# Changing a nanobody against an AraC-type protein from Piscinibacter

The target is the transcription regulator HTH AraC-type ligand binding domain-containing protein from Piscinibacter sp.

Target sequence: MYKSYSTDEVSCIRKSDYWHEVIAQTILKVNVSSASDSSFSGRVDHWSLATASLTRLASAPQSYRRLAEHCRAEEAQVLVTVPVQSNVDFRQLGRSTRCSPGQFLVELSEEPYEFGYVGGVRNSVCEAVY

Starting nanobody binder, numbered sequentially rather than by an antibody scheme: QVQLVESGGGLVQAGGSLRLSCAASRSTSSIFAMGWYRQAPGKQRELVADIYSSGRTKYADSVKGRFTIARDNAKNTAYLQMNSLKPEDTAVYYCNAGELSDGLRELWGQGTQVTVSS

Predicted complex (target, then binder):
């Protein structure tokens, strides 16, 4: 099943909270931070499969923090993230890595992490969730 | 289909209080925002207060410190407590909700009159 979401459909006052909810419903709960309120823009394309989902996320530069409280509230999943247009910095369990387009990350949703785009004006990733 | 059920308006003297309620007619976990807009005769509709599923709130400057918005996410119901009412608060108050469906769906109540007499 396919669904799409865009912050262009939402008034400026609600964009941040809409974006948080879209990510929580299509991927998982995280706190999103950005350089300014105008940088809370993005689009999600989401495909639900039998035992997995695929999400294409495109946005202005943002960073994502998954907190311990998010992990406690949700079932554990494994995510495979593929950067499309820019590098991604990822830190989990005291380890840091940079993932470039053409590479992939494996993320454990049951442990807190930090995830951020590096460079670029517009960023996109594809995520598969198991 | 989801509908918003509004209650709580009426006539009140300046300095008094009113409490507005807005409930989604069907329970849905996809309502990410609920709030109130108001429109006085001859004026543009303006945001009064907004509350999100996260518990975050936003208020118009003209009502900060006097109005409080709260939400029961389990019941998809929002409440607007209006204290220290002024004649300038007289307007039709419209409940509004943002629903996450296949994209955004915006829902409006029919509006409730609030009249503050001096």
């Amino acid at each position: 099943m396919y669904k799409s979401y865009s912050t262009d459909e939402v008034s400026c006052i609600r964009k941040s909270d809409y974006w948080h909810e879209v990510i929580a419903q299509t991927i998982l709960k995280v706190n999103v931070s950005s350089a300014s309120d105008s940088s809370f823009s993005g689009r999600v394309d989401h495909w639900s499969l039998a035992t997995a989902s695929l999400t294409r996320l495109a946005s202005a530069p943002q960073s994502y923090r998954r907190l311990a409280e998010h992990c406690r509230a949700e079932e554990a999943q494994v995510l495979v993230t593929v950067p499309v247009q820019s590098n991604v910095d990822f830190r989990q369990l005291g380890r840091s890595t940079r993932c470039s387009p053409g590479q992939f990350l494996v993320e454990l949703s049951e442990e807190p992490y930090e995830f951020g785009y590096v460079g670029g004006v517009r960023n996109s990733v594809c995520e598969a969730v198991y | 289909q989801v509908q918003l059920v509004e209650s709580g308006g009426g006539l009140v003297q300046a300095g008094g209080s009113l409490r507005l309620s807005c409930a989604a007619s069907r329970s849905t976990s996809s309502i990410f925002a609920m709030g109130w807009y108001r429109q006085a005769p001859g004026k543009q509709r303006e945001l009064v207060a907004d509350i999100y599923s996260s518990g975050r709130t936003k208020y118009a400057d003209s009502v900060k410190g006097r109005f409080t918005i709260a939400r029961d996410n389990a019941k998809n119901t929002a409440y607007l407590q209006m204290n220290s009412l002024k004649p300038e608060d007289t307007a039709v108050y419209y409940c509004n909700a943002g629903e996450l469906s296949d994209g955004l769906r915006e829902l409006w109540g029919q509006g409730t009159q609030v009249t503050v007499s001096s």

All structures and effects on binding described here are computed, not measured.

1. The starting binder is the first baseline. Its S53, in CDR2, hydrogen-bonds to target E21, while G98, in CDR3, only grazes target R14. Does S53G + G98L hurt predicted binding? Result: Yes, predicted binding suffers badly, and the baseline stays. G53 has no lasting contact, and L98 rests against target R14. Binder K58 and E106 gain salt bridges to target D17 and R14 respectively, but binder F32 loses touch with both target residues, and A33 with R14. The leucine may displace CDR1, though the two changes are not tested separately.

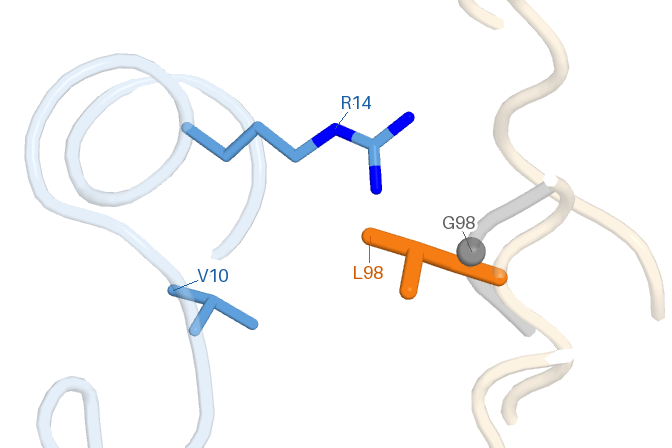
G98L beside target V10 and R14, with the old side chain in gray, the new one in orange and target residues in blue. In every panel, a dashed line is a polar contact in that particular model; a bond that most other predictions lack is treated as absent in the text.

2. Binder A33, in CDR1, sets its methyl group against target R14. True or false: with A33L, the binder is predicted to bind less well than the baseline. Result: True, it is predicted to bind far less well, and alanine stays. The variant cannot be placed reliably on the target, so its contacts are unknown. The space beside R14 is probably too tight for leucine.

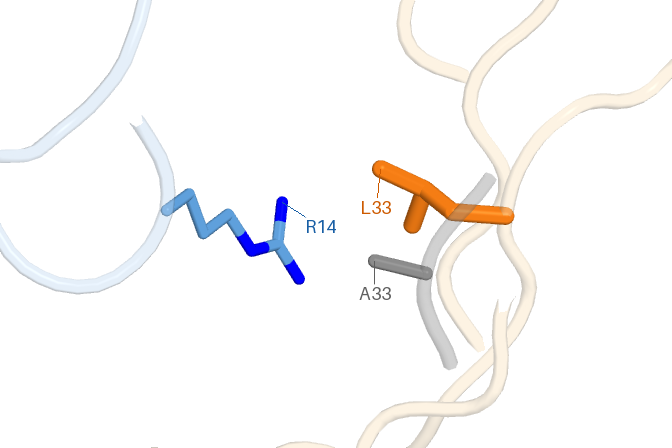
A33L shown with target R14.

3. Binder F32, in CDR1, lies across R14, D17, Y18 and E21 on a helical stretch of the target, and binder N96, in CDR3, hydrogen-bonds to that same R14. Is the effect of F32N + N96R on predicted affinity positive, negative, or null? Result: Strongly negative in the prediction, so neither change is kept. No trustworthy complex emerges. Losing a broad aromatic surface could be responsible, as could bringing a positive charge up to the target's arginine.

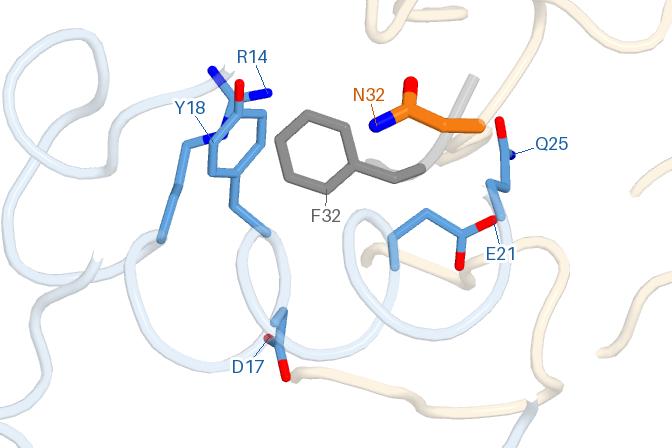
F32N shown with target R14, D17, Y18, E21 and Q25.

4. Binder Y52, in CDR2, leans on target R14 and D17. Would Y52F be expected to bind any differently from the baseline? Result: No, predicted binding is essentially the same, and the baseline stands. F52 touches the same two target residues, which suggests that the tyrosine hydroxyl adds little.

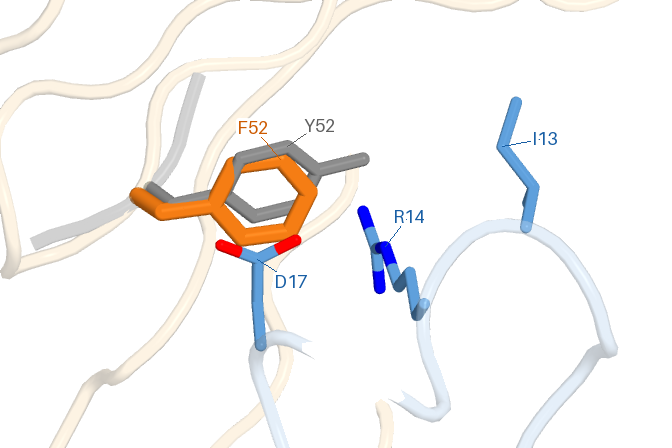
Y52F beside target I13, R14 and D17.

5. Binder D50, in CDR2, forms a salt bridge with target R14. Does D50F hurt predicted binding? Result: Yes, computed binding falls sharply, and aspartate stays. The modelled arrangement is too uncertain to read contacts from. A likely explanation is that R14 loses its negative partner and meets a bulky ring that cannot balance its charge.

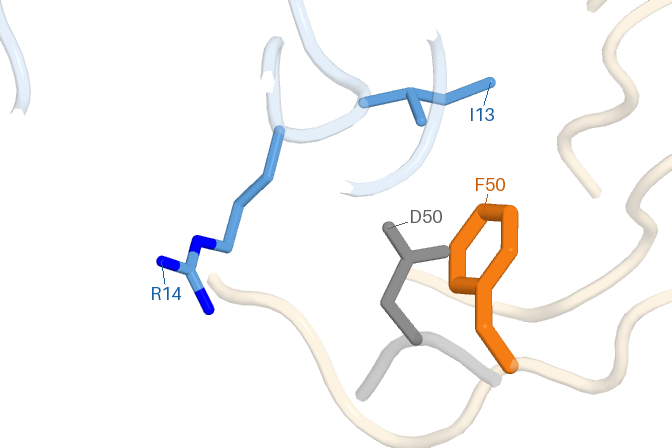
D50F beside target I13 and R14.

6. Binder F32 covers target R14, D17, Y18 and E21, while binder R56, in CDR2, makes a salt bridge with target D17. True or false: with F32H + R56D, predicted binding falls short of the baseline. Result: True, predicted binding is far weaker, and both changes are dropped. The binder has no dependable placement. Aspartate could repel target D17, and histidine is smaller and more polar than phenylalanine, so either change may contribute.

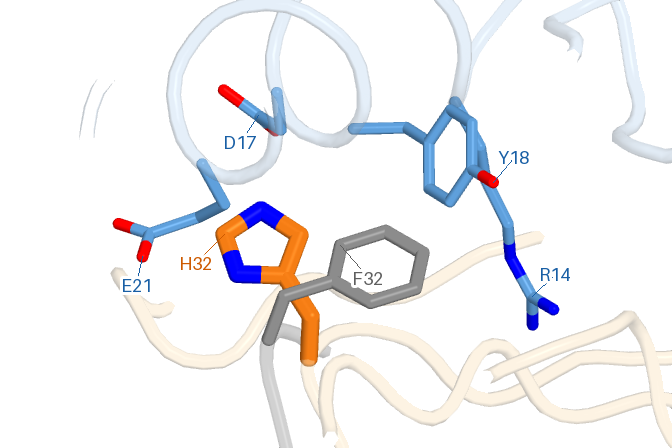
F32H shown with target R14, D17, Y18 and E21.

7. Binder S53 offers a hydrogen bond to target E21. Is the effect of S53R on predicted affinity positive, negative, or null? Result: Essentially null in the prediction, so serine stays. R53 lies along target E21 and forms a salt bridge with it. The cost of shedding water and restraining a long side chain may cancel what the charge pair gains.

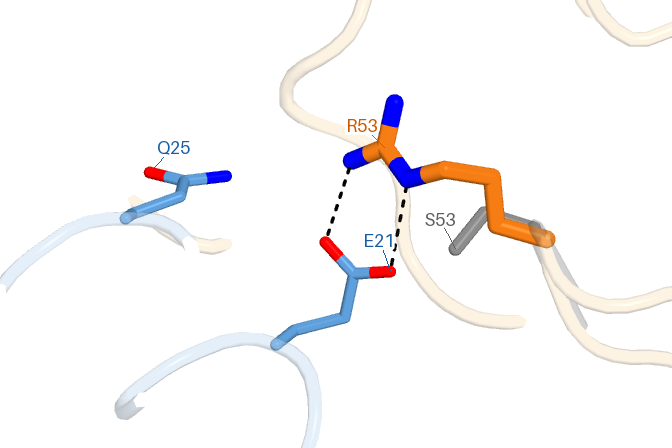
S53R beside target E21 and Q25.

8. Binder L104, in CDR3, sits against target E9, V10 and Y18, and its backbone hydrogen-bonds to E9. Would L104Y leave predicted binding any different from the baseline? Result: Yes, it is predicted to bind more strongly, and this variant becomes the baseline. Y104 keeps those contacts and adds a hydrogen bond to target R14. Elsewhere, binder K58 gains a salt bridge to target D17, binder D102 reaches target K3 and the backbone of S4, and binder S101 loses its backbone hydrogen bond to target Y5. Tyrosine plausibly suits this site because its ring covers the patch that leucine did while also supplying a polar tip.

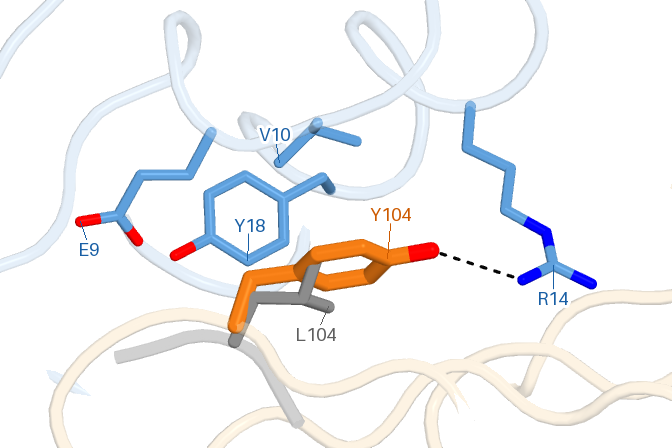
L104Y among target E9, V10, R14 and Y18.

9. Binder G35, in CDR1, makes only glancing contact with target R14. Binder G103, in CDR3, uses its backbone to hydrogen-bond to target Y18 and to the backbone of target S4. Does G35M + G103L hurt predicted binding? Result: Yes, the predicted loss is large, and both glycines stay. No reliable complex is available to inspect. Glycine fits tight spaces and allows unusual backbone angles, so a large side chain at either position may crowd the interface or distort the binder.

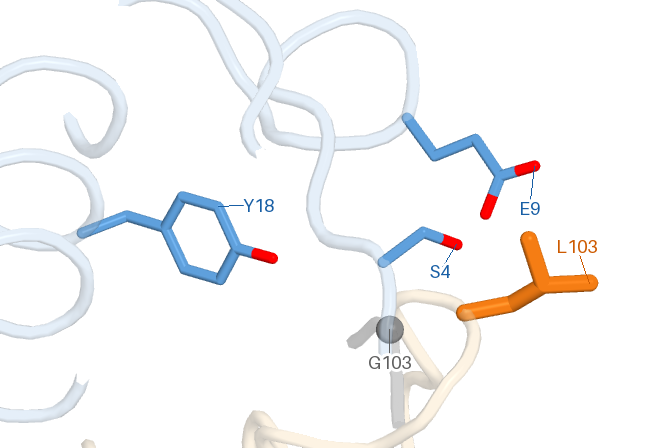
G103L shown with target S4, E9 and Y18.

10. Binder R56 pairs its charge with target D17, and binder N96 hydrogen-bonds to target R14. True or false: with R56K + N96L, the binder is no longer expected to bind as well as the baseline. Result: True, expected binding is much weaker, and the baseline holds. K56 keeps the salt bridge and rests against D17. L96 touches R14 and hydrogen-bonds to it through the backbone, but the side-chain bond is gone. Binder F32, S53 and D102 also lose contacts with target R14, E21 and K3 respectively. Since lysine preserves the charge pair, N96L is the likelier cause, although no variant isolates it.

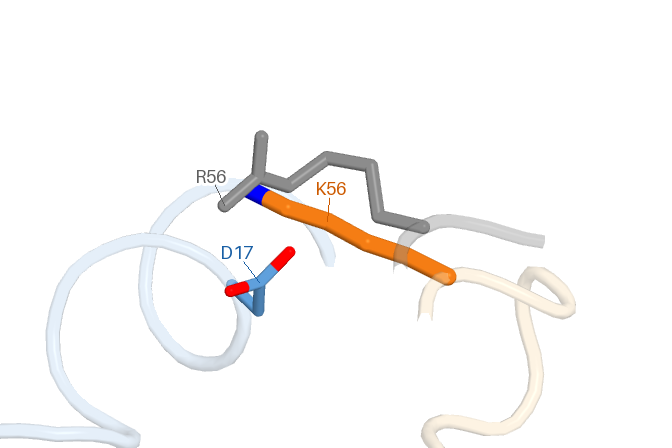
R56K beside target D17.

11. Binder Y52 rests against target R14 and D17, whereas binder E99, in CDR3, has no consistent contact with the target. Is the effect of Y52A + E99D on predicted affinity positive, negative, or null? Result: Positive; predicted affinity rises, and both changes join L104Y in the baseline. A52 touches only target D17, and D99 still has no regular partner. Binder D50 now meets target I13, and the backbones of binder N96 and L100 gain hydrogen bonds to target R14 and Q25 respectively. Binder S53 loses its bond to target E21, and binder K58 its polar links to target I13 and D17. Removing the ring may let the binder settle differently, but an indirect effect of D99 on CDR3 is also possible.

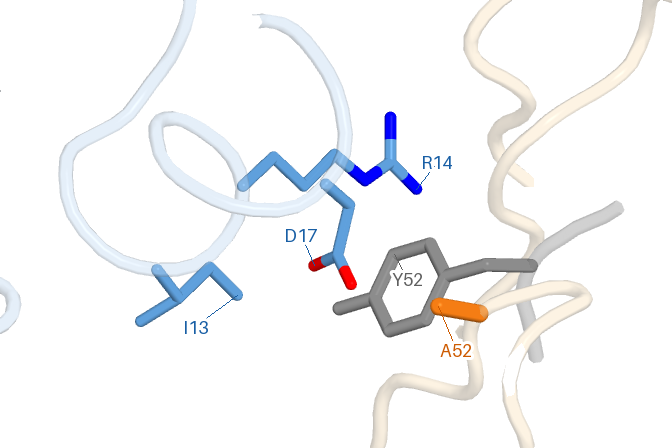
Y52A beside target I13, R14 and D17.

12. Binder D50 now touches target I13 and R14 and retains its salt bridge to R14, while binder Y104 lies against target E9, V10 and Y18. Would D50F + Y104N be expected to bind any differently from the baseline? Result: Yes, far more weakly by prediction, so neither change is carried forward. F50 still touches I13 and R14 but cannot form the salt bridge, and N104 has no stable hold on the target. Binder L100 slips off target Y5 and V22, and new contacts with target E21 and Q25 appear. D50F alone is already very damaging in variant 5, so the lost charge pair is a likely cause, and the lost ring at 104 may add to it.

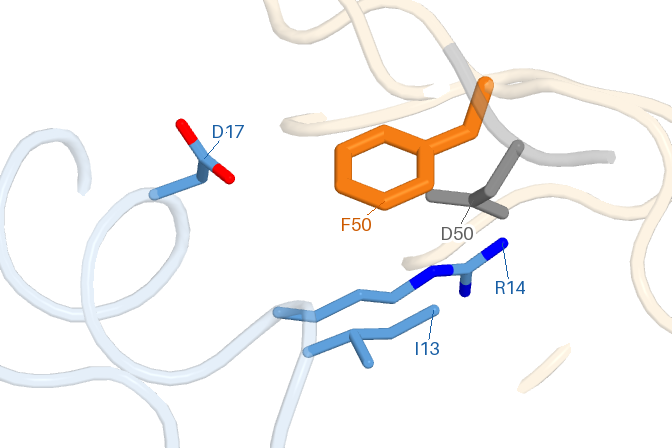
D50F shown with target I13, R14 and D17.

13. Binder L100, in CDR3, nestles among target Y5, Y18, E21 and V22, with its backbone hydrogen-bonded to target Q25. Does L100I hurt predicted binding? Result: No, predicted binding is essentially unchanged, and leucine stays. I100 touches all the same residues, though without the hydrogen bond. Binder R56, S101 and G103 gain hydrogen bonds to the target, while binder D102 loses a salt bridge to target K3. This largely hydrophobic patch seems to accept either branching pattern.

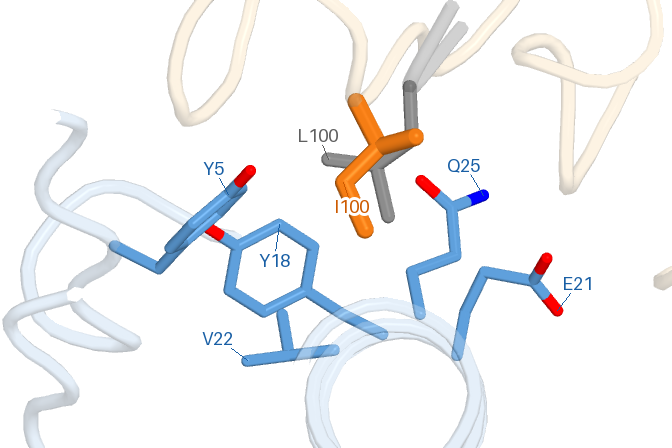
L100I among target Y5, Y18, E21, V22 and Q25.

14. Binder L100 again starts out touching target Y5, Y18, E21, V22 and Q25. True or false: with L100V, the binder is predicted to bind less well than the baseline. Result: False; it is predicted to bind about as well, and the baseline is unchanged. The shorter valine reaches only target Y18 and E21. Binder R56 and G103 gain hydrogen bonds to the target's I13 backbone and Y18 respectively, and binder D102 again loses its salt bridge. Either the gains compensate, or the contacts with target Y5 and V22 contribute little.

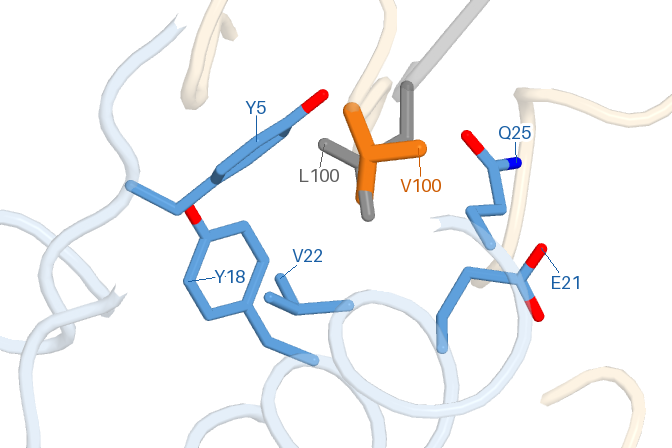
L100V shown with target Y5, Y18, E21, V22 and Q25.

15. Binder S101, in CDR3, has no persistent target contact in the baseline. Is the effect of S101V on predicted affinity positive, negative, or null? Result: About null by prediction, so serine stays. V101 does not engage the target either. Binder R56 and G103 gain the same hydrogen bonds as in variant 14, while binder L100 loses its contacts with target Y5 and V22 and its bond to Q25. The loop can apparently trade such contacts at little cost.

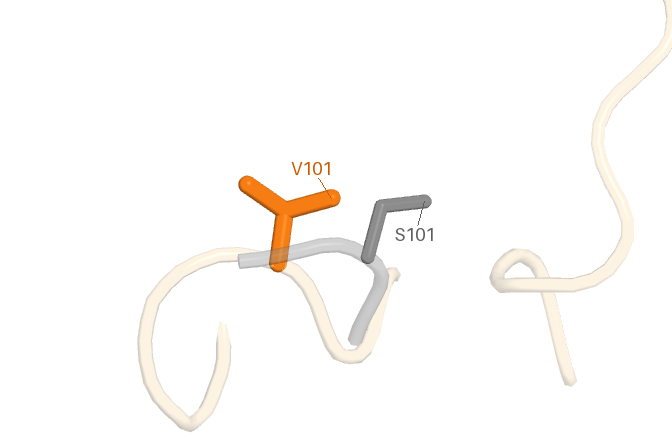
S101V with the old binder laid onto the new pose and no target residue near enough to draw.

The best design is variant 11, which carries Y52A + E99D + L104Y. It is predicted to bind far better than the starting nanobody, and its interface is modelled with confidence.

Final sequence: QVQLVESGGGLVQAGGSLRLSCAASRSTSSIFAMGWYRQAPGKQRELVADIASSGRTKYADSVKGRFTIARDNAKNTAYLQMNSLKPEDTAVYYCNAGDLSDGYRELWGQGTQVTVSS

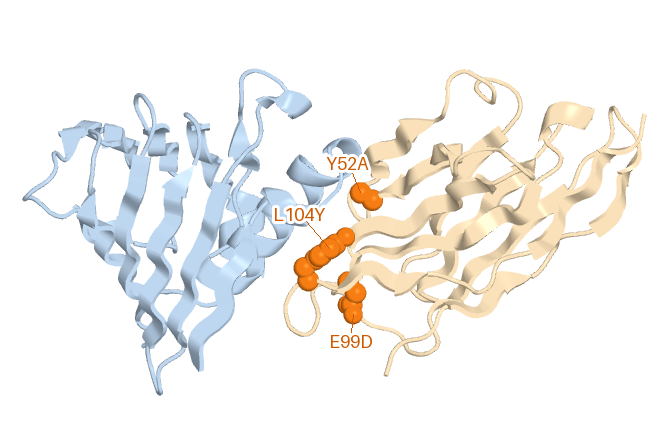
The whole final complex, with the target in pale blue, the binder in pale orange and the side chains that differ from the start as orange spheres.

The predictions favor a binder built around target R14, with a negative charge at binder position 50 and a small side chain at 33. They also appear to favor an aromatic ring at 32, a neutral hydrogen-bonding side chain at 96 and a positive charge at 56 facing target D17, although those positions are changed only in pairs. Binder L47 and K58 cover target I13 and remain untested.

Against target E9, V10 and Y18, the predictions prefer tyrosine to leucine at binder position 104. Leucine, isoleucine and valine serve about equally at 100, beside target Y18 and E21. Binder position 52 needs no ring, at least when alanine comes with D99, and extra charge at 53 or hydrophobicity at 101 brings no predicted gain. The predictions argue against replacing D50 with a hydrophobic ring or crowding position 33 and, less certainly, against putting bulky residues in place of the binder's glycines at 35, 98 and 103.